Student: Which surface does this minibinder cover on its target, a ribbon-helix-helix domain-containing protein?

Target: MTANRKRSVTIRGHRTSFSVEDAFWTCLRQMARQRGISLSALIADIDKDRDESDNLSSRLRLAVLDWALAGRNGETDPFNSPDRTA

Starting binder: MSDKEIIAKLRLIIKIQKEFIRDLEKGLAEGDSSPIRAAKMAIDIVENFLARLAKAGTDNQEILRLVREVKFLTRKMKRLIAQIEAQ

The predicted pose of the binder on its target:
Amino acid sequence: MTANRKRSVTIRGHRTSFSVEDAFWTCLRQMARQRGISLSALIADIDKDRDESDNLSSRLRLAVLDWALAGRNGETDPFNSPDRTA
Amino acid sequence: MSDKEIIAKLRLIIKIQKEFIRDLEKGLAEGDSSPIRAAKMAIDIVENFLARLAKAGTDNQEILRLVREVKFLTRKMKRLIAQIEAQ
């Protein structure tokens, strides 16, 4: 079941809650794993960079989207052939 | 990238767009502009991805269907943003 679920993390002494589908949560975990940091550290980095007027859930969705569409950080660009030849 | 990978990415885009739309609809009702900046950035990222897919080309019907859905939801996001900004 891929319903939205409430999630909580503690960032610098305050509790932050948001609602995401399990698939988004899985993506966030994978992002953290690829960077070699904890999930809490990844979320804290994203939260630190956002404007006070921004919604954290919106910024997390944006981060997942950017990560997923950039591919595996550019080592193989699946949307452009590797391409000096074609 | 394989068609299966493209389909998975398009489905993820659609899920994210629907979440942004829910946040924007709530923002319109409550006078809360907090989702706008991230939504605008997401539109840019999605449109760039669609341009890259169009350049590569495809005759896969499921990809074409999903691209049409992504474009529809993008227009809806732009409309909601404009409505909030006009308040």

Tutor: Two binder helices cover a hydrophobic patch formed by the target's Phe24, Leu62, Leu65 and Leu69, bordered by its polar Glu21, Asp54, Ser58 and Arg61. All structures and binding effects here are computed, not measured, and may be mistaken. Each candidate mutates the incumbent, the best binder so far.

Student: Could lysine 9 to tyrosine, with phenylalanine 20 to tyrosine, give a tighter hold?

Tutor: No, a looser hold is predicted. In the binder's first helix, Tyr9 loses lysine's hydrogen bond to the backbone of target Ala68. Tyr20 bonds to the backbone of target Ser58, but the pose shifts and binder Asp23 loses its bond to that serine.

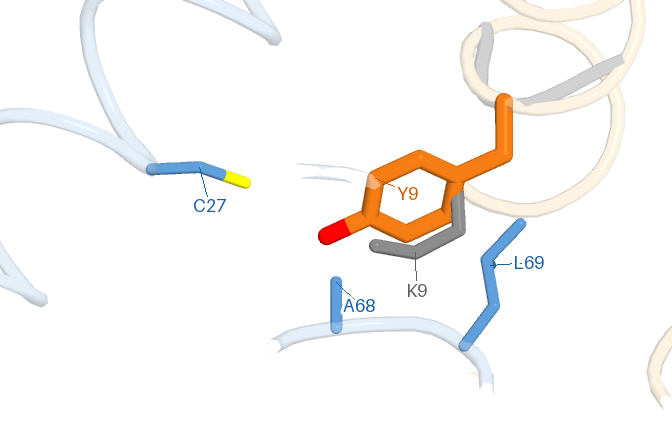
Lysine 9 to tyrosine, old side chain gray and new orange, with target Ala68 and Leu69 in blue. The close-ups each come from a single predicted structure, whose polar contacts are dashed; the description keeps to bonds found in a majority of the models.

Student: Does isoleucine 16 to tyrosine, with alanine 38 to glycine, outperform the incumbent?

Tutor: No, it is predicted to underperform. Binder Ile16 rests against target Phe24 and Leu65, and second-helix Ala38 against target Ser58 and Leu62. The candidate has no reliable pose, so its contacts cannot explain the loss.

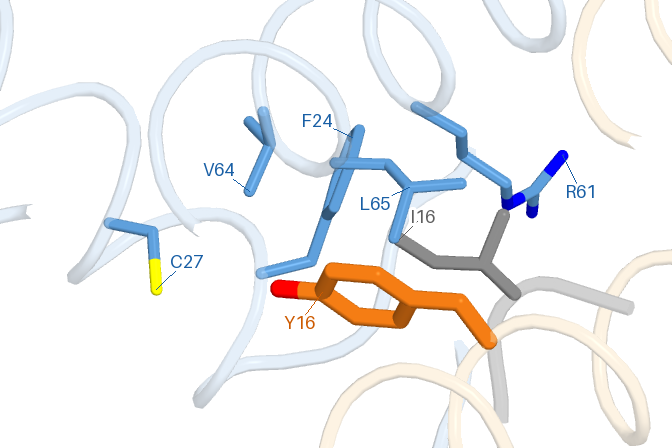
Isoleucine 16 to tyrosine, with target Phe24 and Leu65.

Student: Is lysine 15 to isoleucine, with alanine 38 to leucine, better, worse or the same?

Tutor: Better, as modelled, and it becomes the incumbent. Binder Ile15 trades a salt bridge with target Glu21 for simple contact, while Leu38 reaches target Asp54, Ser58 and Arg59. Leucine may fill spare room, though either mutation could be responsible.

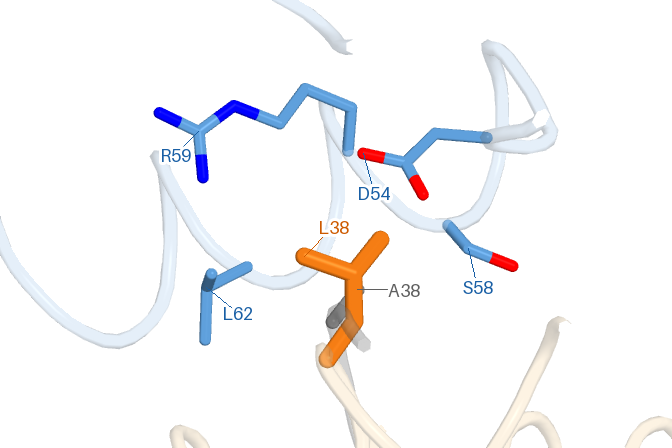
Alanine 38 to leucine, with target Asp54, Ser58 and Arg59.

Student: Up, down or flat: how does aspartate 23 to valine, with alanine 42 to lysine, affect binding?

Tutor: Sharply down in the prediction, with no dependable pose. Valine cannot keep aspartate's hydrogen bond to target Ser58. Binder Ala42 grazes target Leu62 and Leu65, so lysine may force a charge among those leucines.

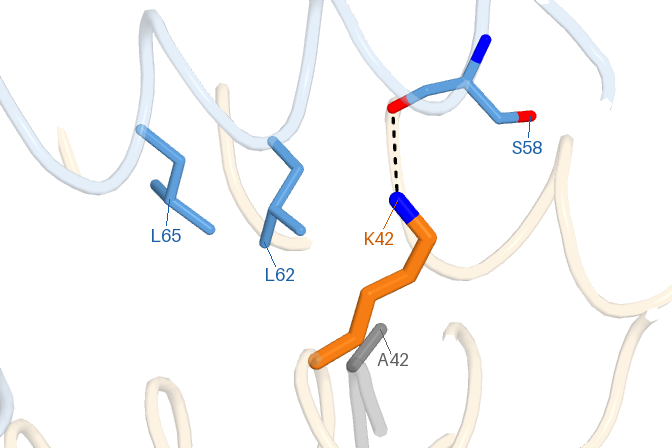
Alanine 42 to lysine, with target Leu62 and Leu65.

Student: Were the binder to carry isoleucine 16 to glutamine and isoleucine 45 to tryptophan, how would it fare?

Tutor: Far worse than the incumbent is the expectation. Both isoleucines touch target Leu65, and binder Ile45 also meets target Asp66 and Leu69. Added polarity and bulk may disrupt that fit, but the new pose is uncertain.

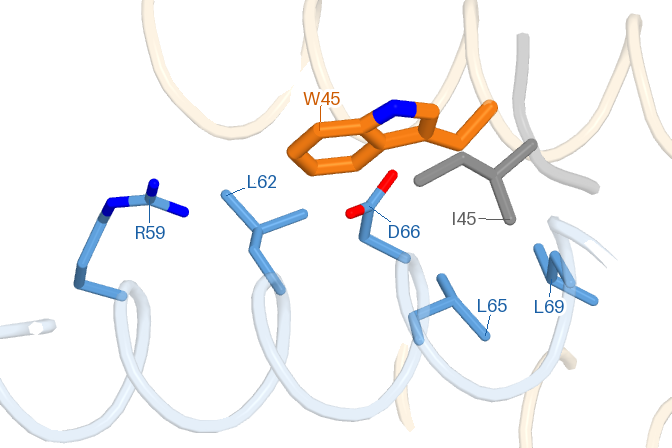
Isoleucine 45 to tryptophan, with target Leu65, Asp66 and Leu69.

Student: Could lysine 9 to isoleucine, with alanine 42 to tryptophan, tighten the hold?

Tutor: No, the predicted hold is far looser. Isoleucine's side chain cannot bond to the backbone of target Ala68, and tryptophan may crowd target Leu62 and Leu65. No trustworthy pose confirms this.

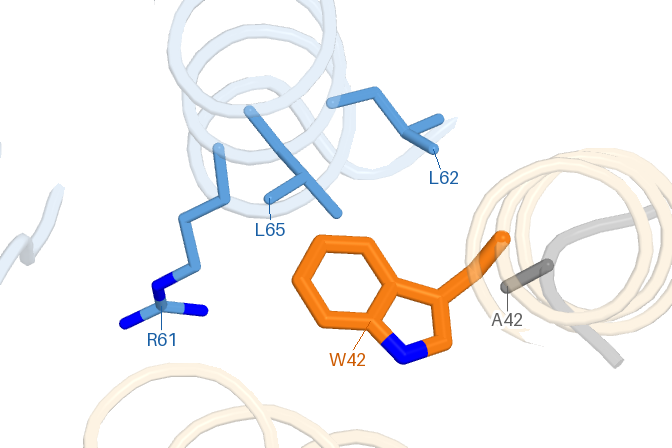
Alanine 42 to tryptophan, with target Leu62 and Leu65.

Student: Does isoleucine 16 to tyrosine, with methionine 41 to valine, outperform the incumbent?

Tutor: No, it is predicted to underperform badly. Binder Tyr16 adds contact with target Phe24, and Val41, like methionine, touches target Leu62. However, binder Leu12, Ile15 and Val46 lose contacts, perhaps because the ring props the surfaces apart.

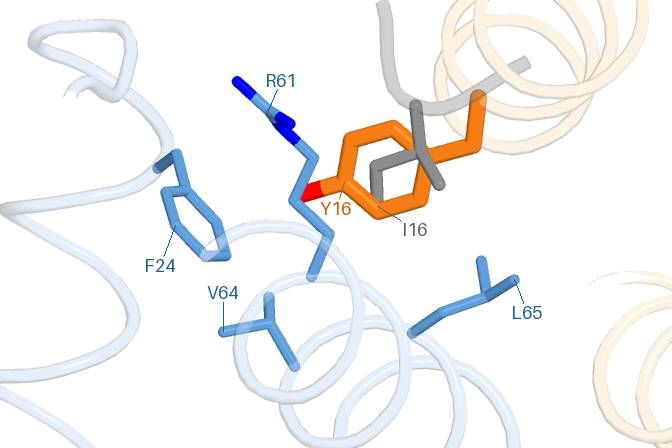
Isoleucine 16 to tyrosine, with target Phe24, Arg61 and Leu65.

Student: Is combining glutamate 5 to tyrosine, isoleucine 16 to tyrosine and serine 34 to histidine better, worse or the same?

Tutor: Worse, as computed. Binder Tyr5 newly reaches target Asp77 and Asn80, and His34 leans on target Ser53, which serine only brushes. Yet the pose moves, and binder Leu12 and Val46 lose hydrophobic contacts, possibly outweighing those gains.

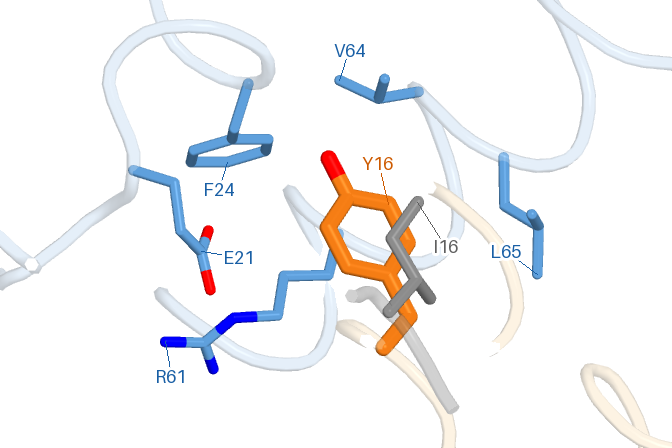
Isoleucine 16 to tyrosine, with target Phe24, Val64 and Leu65.

Student: Up, down or flat for lysine 9 to phenylalanine with valine 46 to tyrosine?

Tutor: Predicted binding goes far down. Both rings touch target Leu65, but the hydrogen bond to target Ala68 disappears and the binder shifts. Hydrophobic contact seems a poor substitute for that bond.

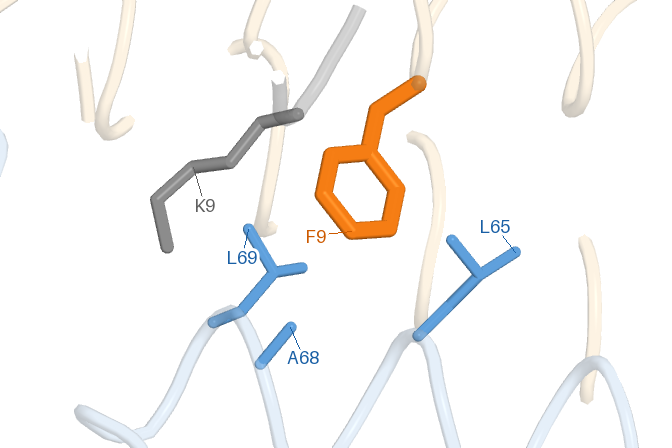
Lysine 9 to phenylalanine, with target Leu65, Ala68 and Leu69.

Student: Were it to carry isoleucine 16 to tryptophan and isoleucine 45 to methionine, how would it fare?

Tutor: Likely worse, by the prediction. Binder Trp16 exchanges target Arg61 for Phe24, and Met45 exchanges target Leu65 and Leu69 for Leu62. Binder Leu12 again leaves target Val64, suggesting crowding by the ring.

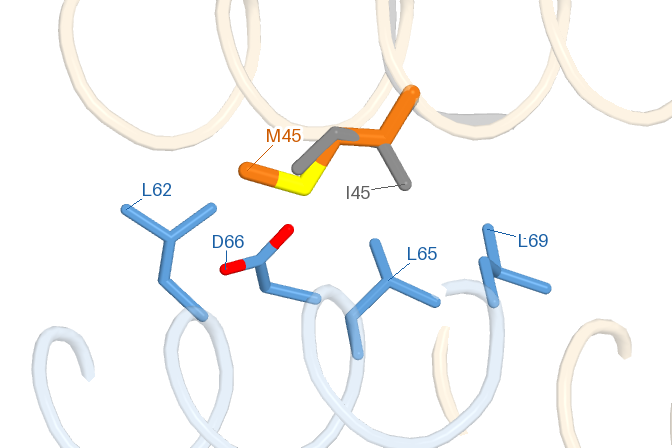
Isoleucine 45 to methionine, with target Leu62, Asp66 and Leu69.

Student: Could glutamate 5 to aspartate, isoleucine 15 to arginine and isoleucine 16 to glycine tighten the hold?

Tutor: Yes, a far tighter hold is predicted, making this the incumbent. Binder Asp5 sits near like-charged target Asp83, and Arg15 moves from target Glu21 to Thr2. Gly16 only skims target Phe24, but binder Leu12 gains target Leu65, and binder Phe20 gains target Arg61 and Leu62. Removing a side chain may let its neighbours settle closer, though no mutation is isolated.

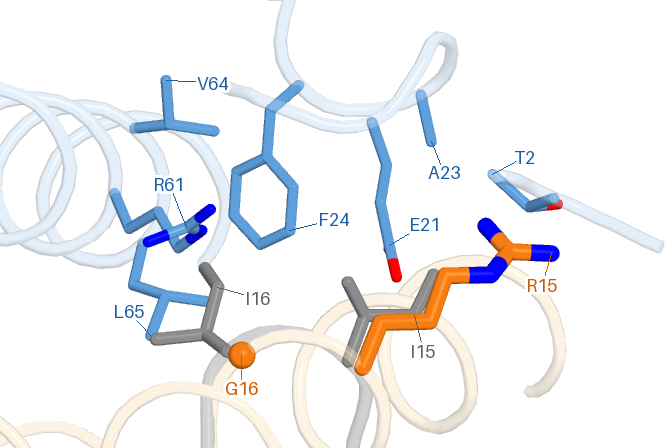
Isoleucine 15 to arginine and isoleucine 16 to glycine, with target Thr2, Phe24 and Leu65.

Student: Does isoleucine 6 to leucine, with leucine 53 to tryptophan, outperform the incumbent?

Tutor: No, they are predicted to perform alike, so the incumbent stays. Neither position steadily touches the target, before or after.

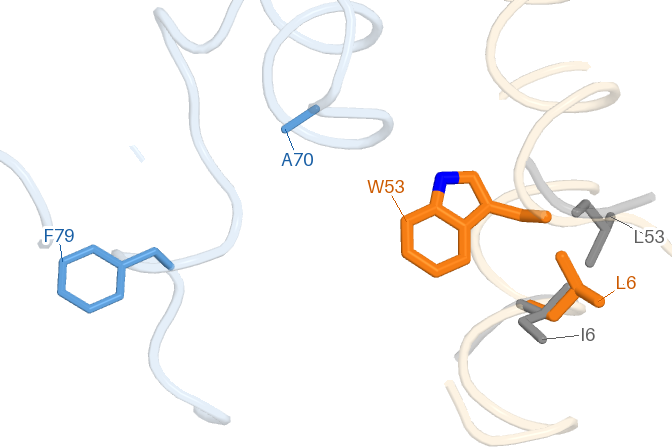
Leucine 53 to tryptophan and isoleucine 6 to leucine, with target Ala70 and Phe79.

Student: Is combining methionine 1 to isoleucine, isoleucine 13 to methionine and phenylalanine 49 to aspartate better, worse or the same?

Tutor: Far worse, as modelled. Binder position 1 has no lasting contact either way. Ile13 and Phe49 both cover target Leu69; Met13 hardly reaches it, and Asp49 sets a charge against it, probably a poor match.

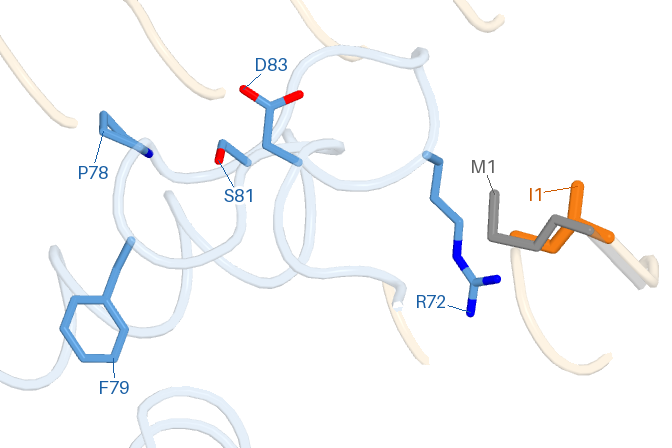
Methionine 1 to isoleucine, with target Pro78 and Phe79.

Student: Up, down or flat for methionine 1 to proline with isoleucine 45 to leucine?

Tutor: Flat in the prediction, so neither is kept. Binder position 1 remains unengaged, and Leu45 keeps target Leu62 and Asp66 while swapping Leu69 for Leu65, apparently an even hydrophobic trade.

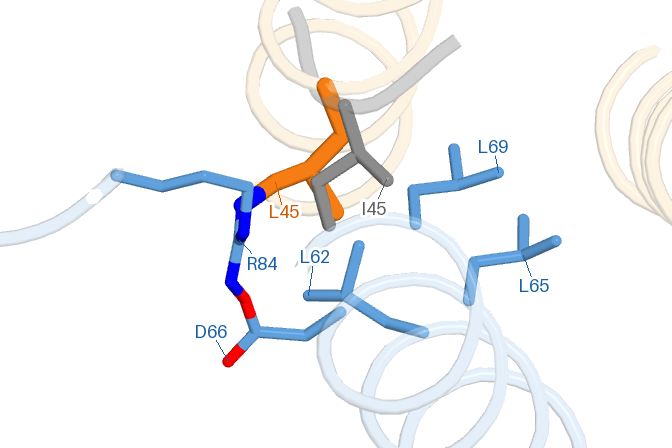
Isoleucine 45 to leucine, with target Leu62, Leu65 and Asp66.

Student: Were it to carry arginine 15 to isoleucine and glutamate 19 to alanine, how would it fare?

Tutor: It is expected to fare better, and becomes the incumbent. Binder Ile15 leaves target Thr2 for Glu21 and Phe24. Ala19 still touches target Arg61, giving up their salt bridge but removing a negative charge near target Glu21. Binder Arg22 now pairs with that glutamate, although close to target Arg61. Packing and charge relief may both contribute.

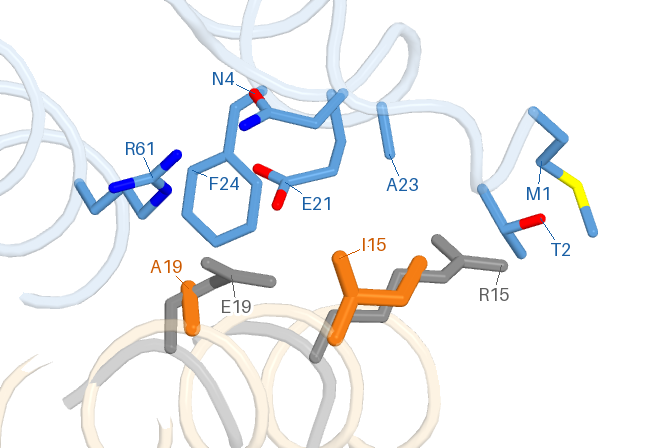
Arginine 15 to isoleucine and glutamate 19 to alanine, with target Glu21, Phe24 and Arg61.

Student: Could leucine 12 to alanine, with isoleucine 15 to leucine, tighten the hold?

Tutor: No, the computed hold is looser. Binder Leu12 nestles among target Ala23, Phe24, Cys27 and Leu65, whereas alanine scarcely reaches them. Leu15 adds target Thr2, apparently too little compensation.

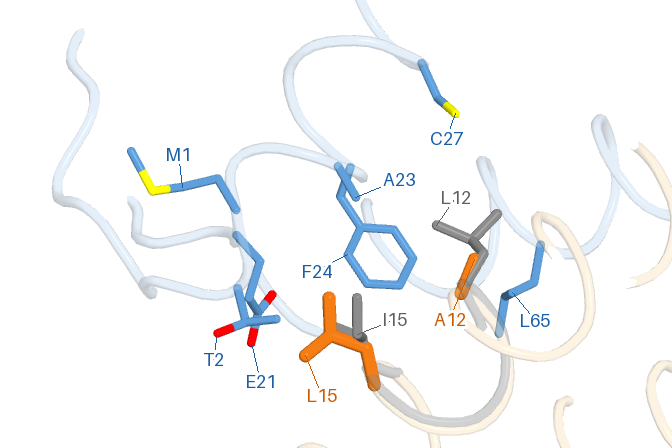
Isoleucine 15 to leucine and leucine 12 to alanine, with target Thr2, Phe24 and Cys27.

Student: Does isoleucine 13 to glutamate, with aspartate 23 to asparagine, outperform the incumbent?

Tutor: No, predicted binding is alike, and the incumbent stays. Binder Glu13 still lies against target Leu69, and Asn23 preserves the hydrogen bond to target Ser58, which seems not to require a charge.

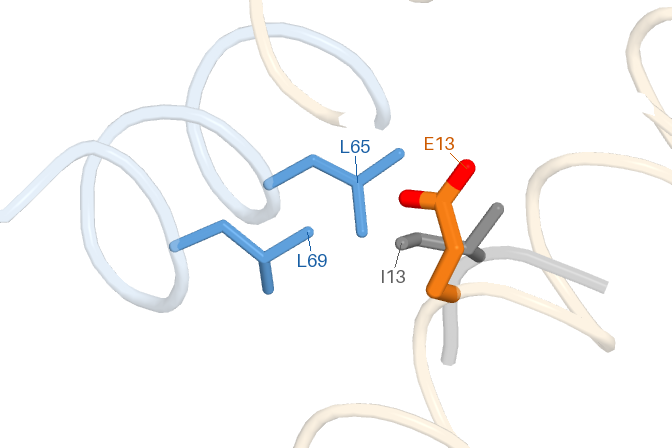
Isoleucine 13 to glutamate, with target Leu65 and Leu69.

Student: Which design is best overall?

Tutor: The incumbent, predicted to bind far better than the start, carries Asp5, Ile15, Gly16, Ala19 and Leu38: MSDKDIIAKLRLIIIGQKAFIRDLEKGLAEGDSSPIRLAKMAIDIVENFLARLAKAGTDNQEILRLVREVKFLTRKMKRLIAQIEAQ

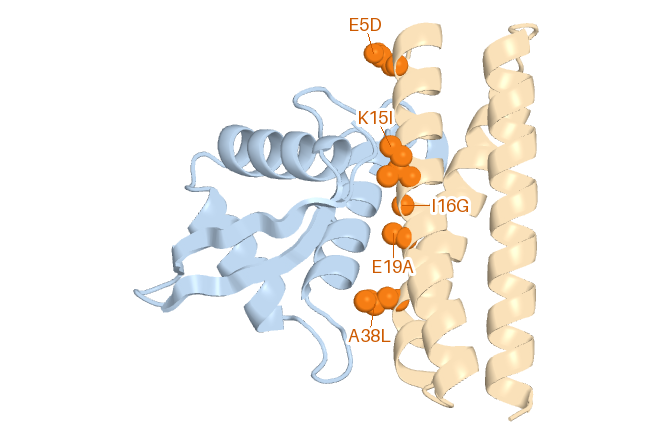
The final complex, target pale blue and binder pale orange, with side chains that differ from the start as orange spheres.

Student: What does this target want from a binder?

Tutor: The predictions favor close hydrophobic cover: binder Leu12 and Ile15 around target Phe24, and binder Phe20, Met41, Ile45 and Phe49 along target Leu62 and Leu69, with leucine also acceptable at 45. They favor small residues at binder positions 16 and 19, and leucine at 38.

At the rim, they favor binder Lys9 bonding to the backbone of target Ala68, aspartate or asparagine at 23 for target Ser58, and binder Arg22, Arg37 and Arg52 pairing with target Glu21, Asp54 and Asp77, respectively.

Since the mutations come in groups, the warnings are inferences: avoid bulk at binder positions 16, 42 and 46, shrinking Leu12, replacing Lys9, or putting a negative charge at 49.